# Shaping a minibinder for a blue copper protein

Our target is a blue (type 1) copper domain-containing protein from Haloferacaceae: MTEHQSRDLSTVTRRRVLAALGSVGAVGVAGCAGGGDSPEGDYDVGMTAVAYDPTEITVSVGDTVVWANTSSRGHTVTAYDSGIPDEAAFFASGGYDSTEAARDAFGSELGGLIDSGDTWSHTFEVAGEYEYVCLPHEASGMVGTVVVKE

We start from this 66-residue minibinder: SPMEVAELLAQGRISDREFKRRMLAFQVPLLDEGIVDHALNYPSDSREDRARKIRNFARAAARLQQ

Predicted structure:
């Protein structure tokens, strides 16, 4: 798959908002879509002291996953180049184009670091399994998986 | 300060182990053993390149203190 639609690029803490725009029609979603939602708001994956919680999440094509740093430690969300579908967009907190670019930016200036209480999000357009990692905690096993279903 | 410790490492006046100990002792927000280890193990092309990267890391760490 080399084409896909529906992107929701906000950093809000709620699950997919399109329900408010088309499916469920609730204006309450508008308050969350402003990108100013509290880090104590809704999120899909927590980043604890040394783990993603849950380690694996399953979503549908077009869904946005929100990570929240629920710890006092610095974290990243960084895809493995070899761990995502061939046609999928690469993702990394900080906006890098490859695992190596993300490692370089983190190692040299803490690029991609997600502050305590902050969120980061990505919209998945291609079905498949996505493996990702927290760069500073890779050696202690802080890895996660997003399963994207059709 | 993180910058002073980075200069000592760059000058060869302290070891990686001592750099790590001192960096952690500052209790910089968000900074932990994994972050310092990542910086120390970051690939470099030369001693000079490593020194530049360590200084950049220390500058970033100092910004977290503020």
């Amino acid at each position: 798959m080399t084409e896909h639609q529906s992107r929701d690029l906000s950093t809000v803490t709620r699950r997919r908002v399109l329900a408010a725009l088309g499916s469920v029609g609730a204006v309450g979603v508008a308050g969350c879509a402003g990108g100013g939602d509290s880090p104590e708001g809704d999120y899909d994956v927590g980043m604890t002291a040394v783990a993603y919680d849950p380690t694996e999440i399953t979503v549908s094509v077009g869904d946005t996953v929100v990570w929240a740093n629920t710890s006092s430690r610095g974290h990243t969300v960084t895809a493995y180049d070899s761990g995502i579908p061939d046609e999928a967009a690469f993702f990394a907190s900080g906006g890098y184009d490859s695992t190596e670019a993300a490692r370089d930016a983190f190692g040299s200036e803490l690029g991609g670091l997600i502050d305590s209480g902050d969120t980061w999000s990505h919209t998945f357009e291609v079905a498949g399994e996505y493996e990702y990692v927290c760069l500073p905690h890779e050696a202690s096993g802080m890895v996660g998986t997003v399963v994207v279903k059709e | 300060s993180p910058m002073e410790v980075a200069e000592l490492l760059a000058q060869g006046r302290i070891s990686d182990r001592e750099f790590k100990r001192r960096m952690l002792a500052f209790q910089v927000p968000l900074l932990d053993e994994g972050i310092v280890d990542h910086a120390l193990n970051y690939p470099s092309d030369s001693r000079e390149d490593r020194a530049r990267k360590i200084r950049n890391f220390a500058r970033a760490a100092a910004r977290l203190q503020q």

The site spans a short helical stretch of the target, R103 to S108, and nearby loops. Binder loop residue L30 rests against the target's R73, G74, D115 and S116, while binder D32 hydrogen-bonds to target H137. The binder's helix 3 brings I35 and H38 against target F106, with Y42 in the loop that follows. Its helix 4 lays F57, A60 and L64 along target L110.

Every structure and outcome here is a computer prediction, and none comes from an experiment. Each mutant carries replacements in the binder and is compared with the working design, the best one so far.

## Loop position 30 and helix 4

Is L30D harmful or helpful to the complex? Very harmful, the prediction says. Leucine lies beside target D115 and shares a backbone hydrogen bond with target G74, whereas the mutant cannot be placed reliably. Repulsion between the new aspartate and D115 is a plausible cause.

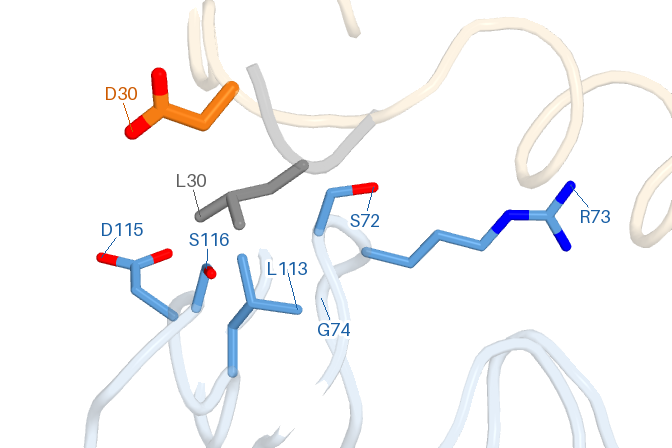
L30D is shown with the old side chain gray, the new one orange and target residues, including G74 and D115, blue. Here and below, any dashes link polar atoms that lie close in one sampled model; some don't hold up in repeat predictions, and the text doesn't count them.

If we swap in L30Y and A60K, does the binder hold on any differently? Yes, its predicted hold is far weaker, and no dependable pose emerges. Tyrosine might crowd the target loops, or lysine the spot where alanine meets target E109 and L110. We cannot separate the two.

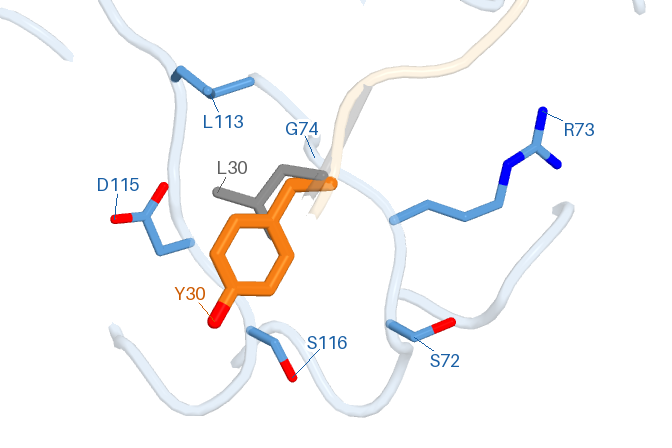
L30Y appears with target R73, G74, D115 and S116.

Does A60L retain, exceed or fall short of the working design's binding? It is predicted to fall far short. Alanine fits against target E109 and L110, but with leucine the binder's placement is too uncertain to show what goes amiss. We keep the starting design.

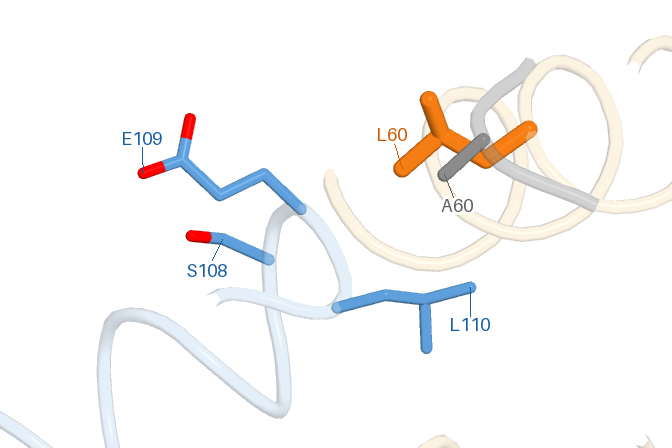
A60L is shown beside target S108, E109 and L110.

## Around the target helix

How does H38F affect the favorability of binding? It rises sharply in the prediction. Histidine touches target R103, F106 and L135; phenylalanine keeps these and also reaches G107 and P136. A nonpolar ring may suit this largely hydrophobic patch, at least in this version of the binder. F38 enters the working design.

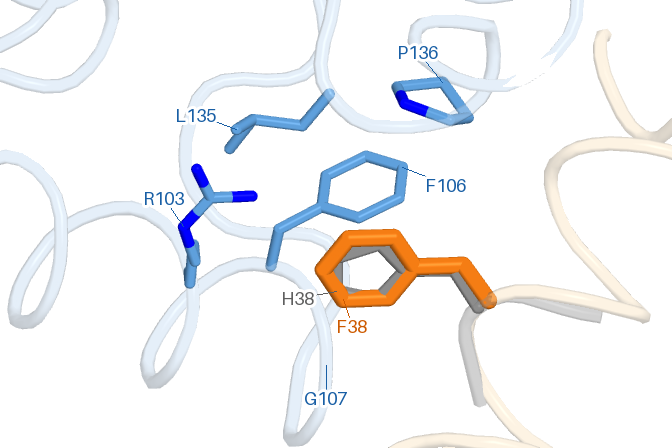
H38F is shown among target R103, F106, G107, L135 and P136.

With F38 in place, does A60L strengthen or weaken the complex? It strengthens the modelled complex, and we carry it forward. Leucine meets target E109 and L110, just as alanine does. Elsewhere, binder N56 gains a hydrogen bond to the target's S108 backbone, while binder L30, Y42 and F57 give up contacts with target L113, D104 and L110, respectively. These shifts do not explain the reversal, but the replacement's effect evidently depends on the rest of the binder.

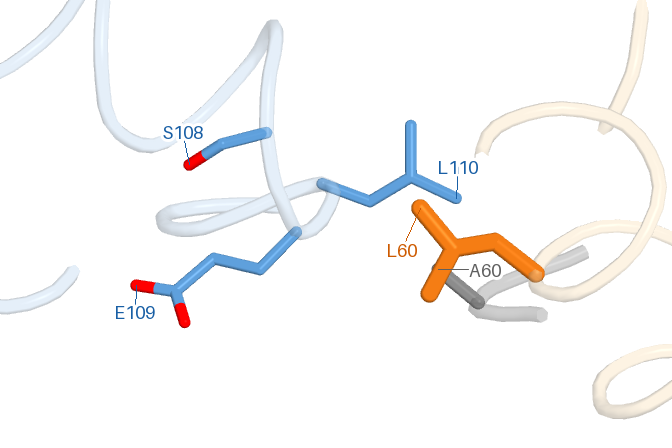
A60L appears with target S108, E109 and L110.

Is there any binding benefit from Y42L together with L60A? Yes, a predicted benefit, and both join the working design. Position 42 trades a hydrogen bond to the target's D104 backbone for contact with S108, staying against G107. Binder K53 gains a salt bridge to D104 and contact with S108, and F57 replaces N56 as the binder's link to the S108 backbone. Since alanine at 60 is the poorer choice alongside F38 and Y42, the gain probably depends on L42.

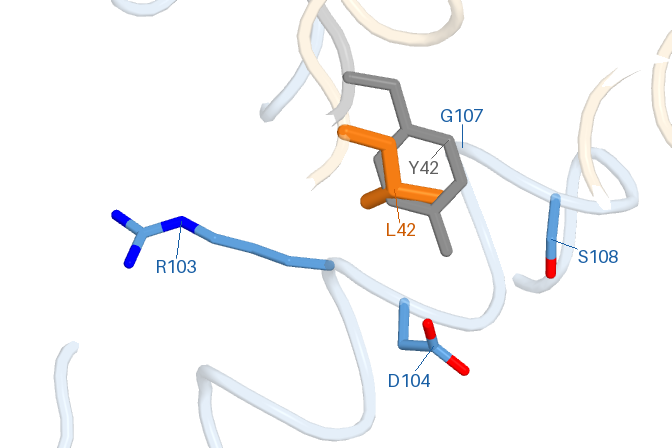
Y42L is shown near target D104, G107 and S108.

Is L42T helpful or harmful? Neither; it is predicted to be roughly neutral. The smaller threonine still touches target G107 but no longer S108, and binder L64 leaves target L110. Those contacts seem dispensable here, but with no gain, L42 stays.

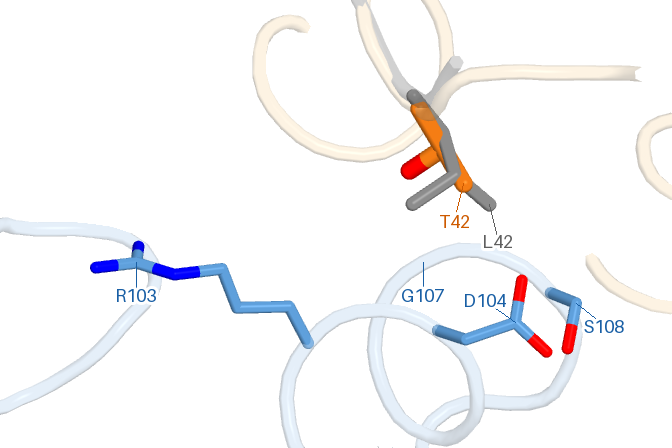
L42T appears beside target D104, G107 and S108.

If we introduce L42I and F57P, does the binder's hold change? Yes, it weakens greatly in the prediction, leaving no trustworthy pose. F57 normally leans on target L110 and bonds to S108 backbone to backbone. Proline lacks an amide hydrogen and distorts helices, which makes it the likelier culprit, although isoleucine may contribute.

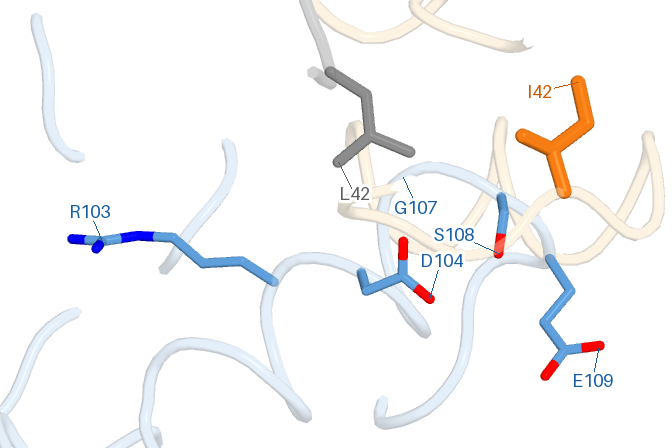
L42I is shown near target G107 and S108, with the mutant laid onto the earlier design's pose.

## The target loops and the binder residues facing them

Does L30Q match, exceed or fall short of the working design? Its predicted binding falls short. Glutamine hydrogen-bonds to target D115, and binder P29 now touches target S72, but the backbone bond to G74 disappears along with the contacts to R73 and S116. The polar side chain may draw the loop out of position.

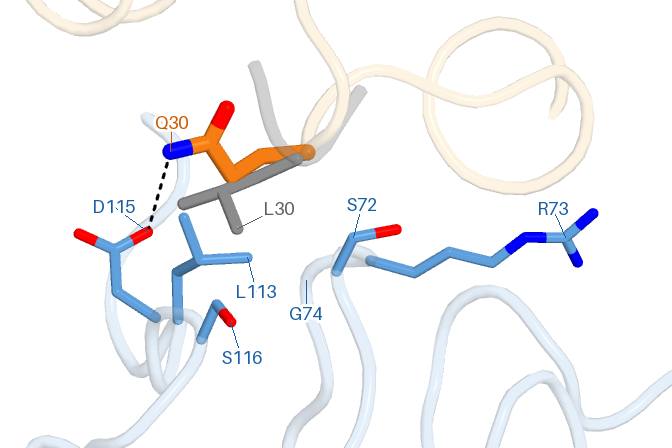
L30Q is shown with target S72, G74 and D115.

What does reverting with F38H do to the favorability of binding? It is essentially unaffected in the prediction. Histidine gives up target G107, L135 and P136 but hydrogen-bonds to the R103 backbone, which may compensate. Phenylalanine's earlier advantage thus appears to depend on context. We keep F38.

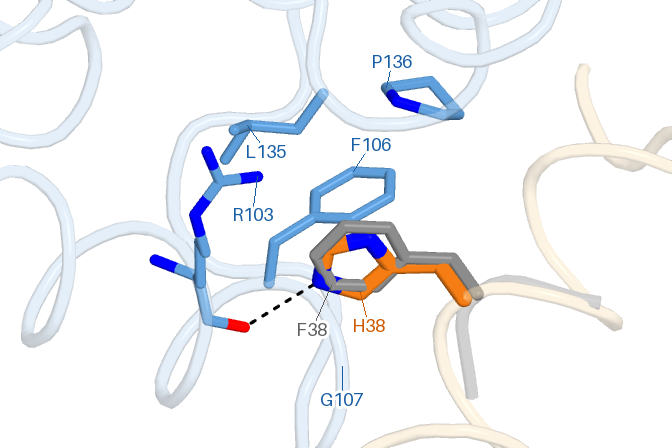
F38H appears among target R103, F106, L135 and P136.

Does A60I strengthen or weaken the complex? It greatly weakens the modelled complex. Isoleucine still meets target E109 and L110, but binder K53 loses its salt bridge to target D104, and both K53 and L42 part from target S108. A side chain branching so near the backbone may push helix 4 out of place.

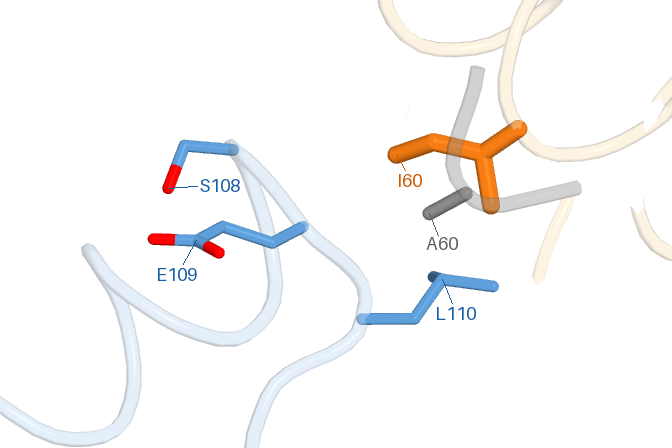
A60I is shown beside target S108, E109 and L110.

Any binding benefit from L30G? No benefit is predicted, and no harm. Glycine sheds leucine's side-chain contacts yet preserves the backbone hydrogen bond to target G74. Set beside glutamine, this suggests that the backbone bond matters more than bulk. L30 stays.

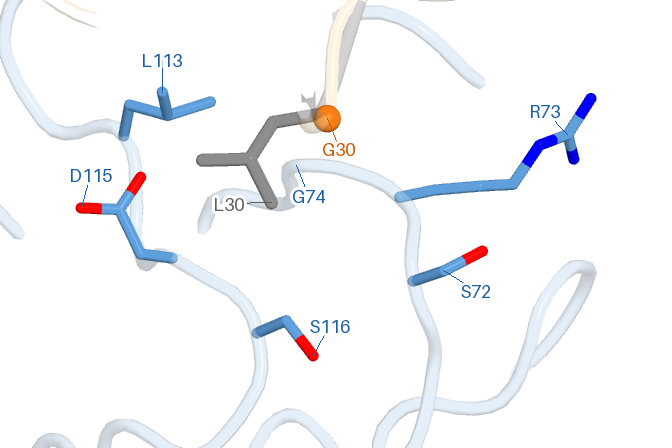
L30G appears with target R73, G74, D115 and S116.

## Along target G107 to L110

Are A60S and R63K together harmful or helpful? Neither, by prediction, so we adopt neither. Serine stays against target E109 and L110 and adds a hydrogen bond to the E109 backbone; it is probably small enough to fit. Binder R63 only grazes E109, and lysine finds no lasting partner, so little seems at stake there.

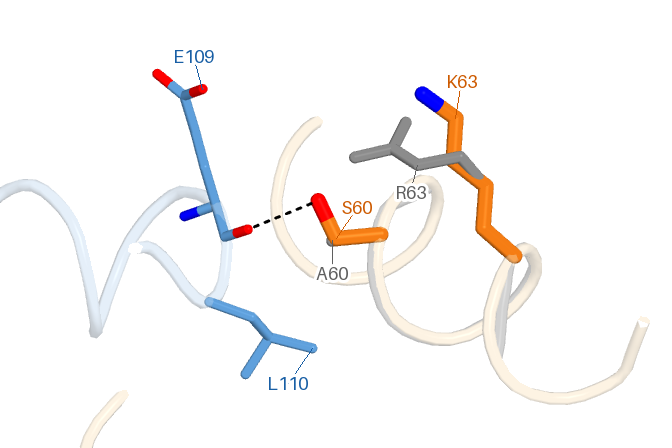
A60S and R63K are shown with target E109 and L110.

If we swap in N56L, does the binder hold on any differently? Not really; the computed hold is much as before. Asparagine just brushes target S108 and E109, while leucine settles against E109. A hydrophobic side chain may gain little from a charged neighbor, and N56 remains.

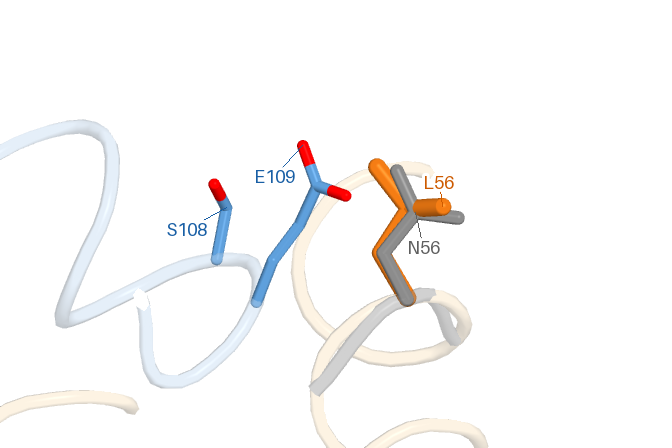
N56L appears beside target S108 and E109.

Does A39T retain, exceed or fall short of the working design's binding? It is expected to retain it. Alanine hardly reaches target G107, whereas threonine rests on it and hydrogen-bonds to its backbone. That bond may only repay the cost of displacing water. We keep A39.

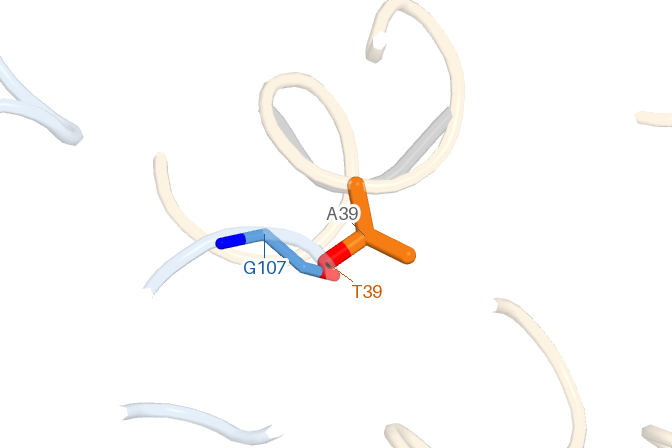
A39T is shown next to target G107.

## Backbone bonds and the F106 patch

How does L30D affect the favorability of binding in the present working design? It drops steeply in the prediction, as it does on the starting design. Aspartate keeps no stable contact with the target, so the G74 bond is gone. Binder I35 also leaves G74, L42 leaves target S108, and the K53 salt bridge breaks. Repulsion from target D115 may unsettle much of the interface.

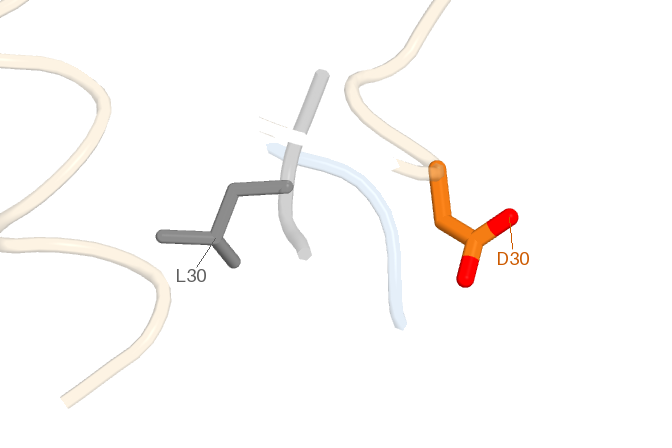
L30D is shown with the old binder laid onto the new pose and no target residue near enough to draw.

Do N56Y and F57N strengthen or weaken the complex? They are predicted to weaken it severely, and the binder finds no convincing placement. Asparagine removes the ring that covers target L110 and is a poor helix former, which could disturb the backbone bond to S108. The bulky tyrosine could also interfere, so the blame stays undivided.

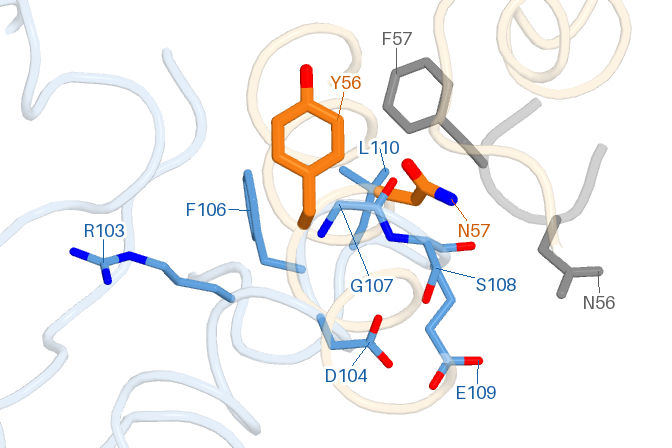
N56Y and F57N appear near target S108, E109 and L110, with the mutant laid onto the earlier design's pose.

Does F38D bring any binding benefit? None; it is a predicted liability. Aspartate touches only target F106, giving up R103, G107, L135 and P136. A short, charged side chain probably covers this patch less well than either ring, even with R103 nearby.

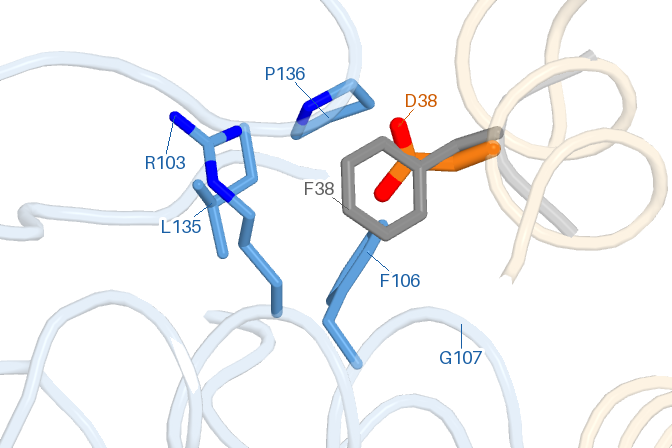
F38D is shown among target R103, F106, L135 and P136.

Is the pair D32E and F38I harmful or helpful? Very harmful, according to the prediction. Glutamate preserves aspartate's salt bridge to target R73 and hydrogen bond to H137, though it no longer rests against H137, and isoleucine reaches only target F106. The binder shifts, breaking L30's backbone bond to target G74 and pulling I35 from G74 and L64 from target L110. Either the longer acid or the missing ring could be responsible.

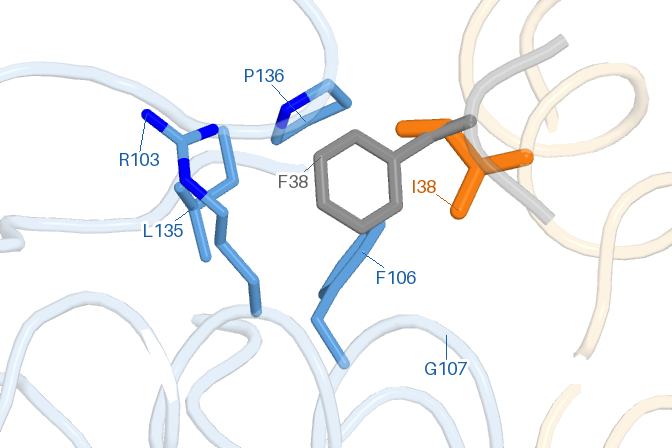
F38I appears with target R103, F106, L135 and P136.

## The whole interface

The best design carries H38F and Y42L and is predicted to bind far better than the start: SPMEVAELLAQGRISDREFKRRMLAFQVPLLDEGIVDFALNLPSDSREDRARKIRNFARAAARLQQ

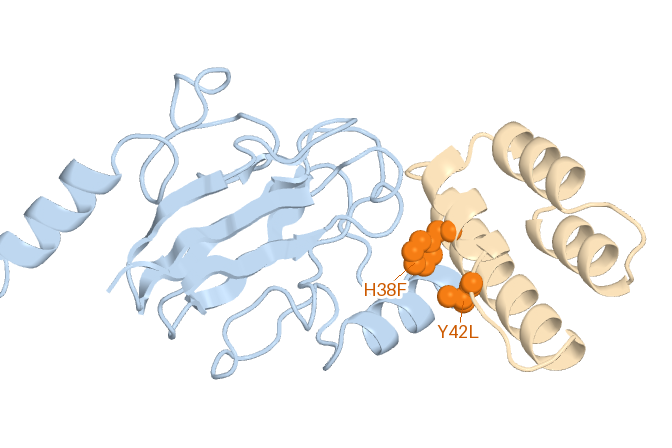
The final complex shows the target in pale blue, the binder in pale orange and the H38F and Y42L side chains as orange spheres.

What, then, does this target want from a binder? The predictions favor backbone hydrogen bonds from binder position 30 to target G74 and from F57 to target S108, supported by hydrophobic contact. They favor a ring at 38 against target F106, with phenylalanine at least as good as histidine, and leucine or threonine at 42. Position 30 accepts leucine or glycine. Position 60 is safest small, as alanine or serine, since leucine helps in only one setting.

In the final model, binder D32 and K53 pair with the opposite charges of target R73 and D104, while I35 and L64 add nonpolar contact, though none of these is tested alone.

The predictions argue against aspartate or glutamine at 30, aspartate at 38 and isoleucine at 60. Replacing F57 also looks risky, although that evidence comes only from paired replacements. An extra hydrogen bond need not improve predicted binding, and a replacement is best judged again whenever the design around it changes.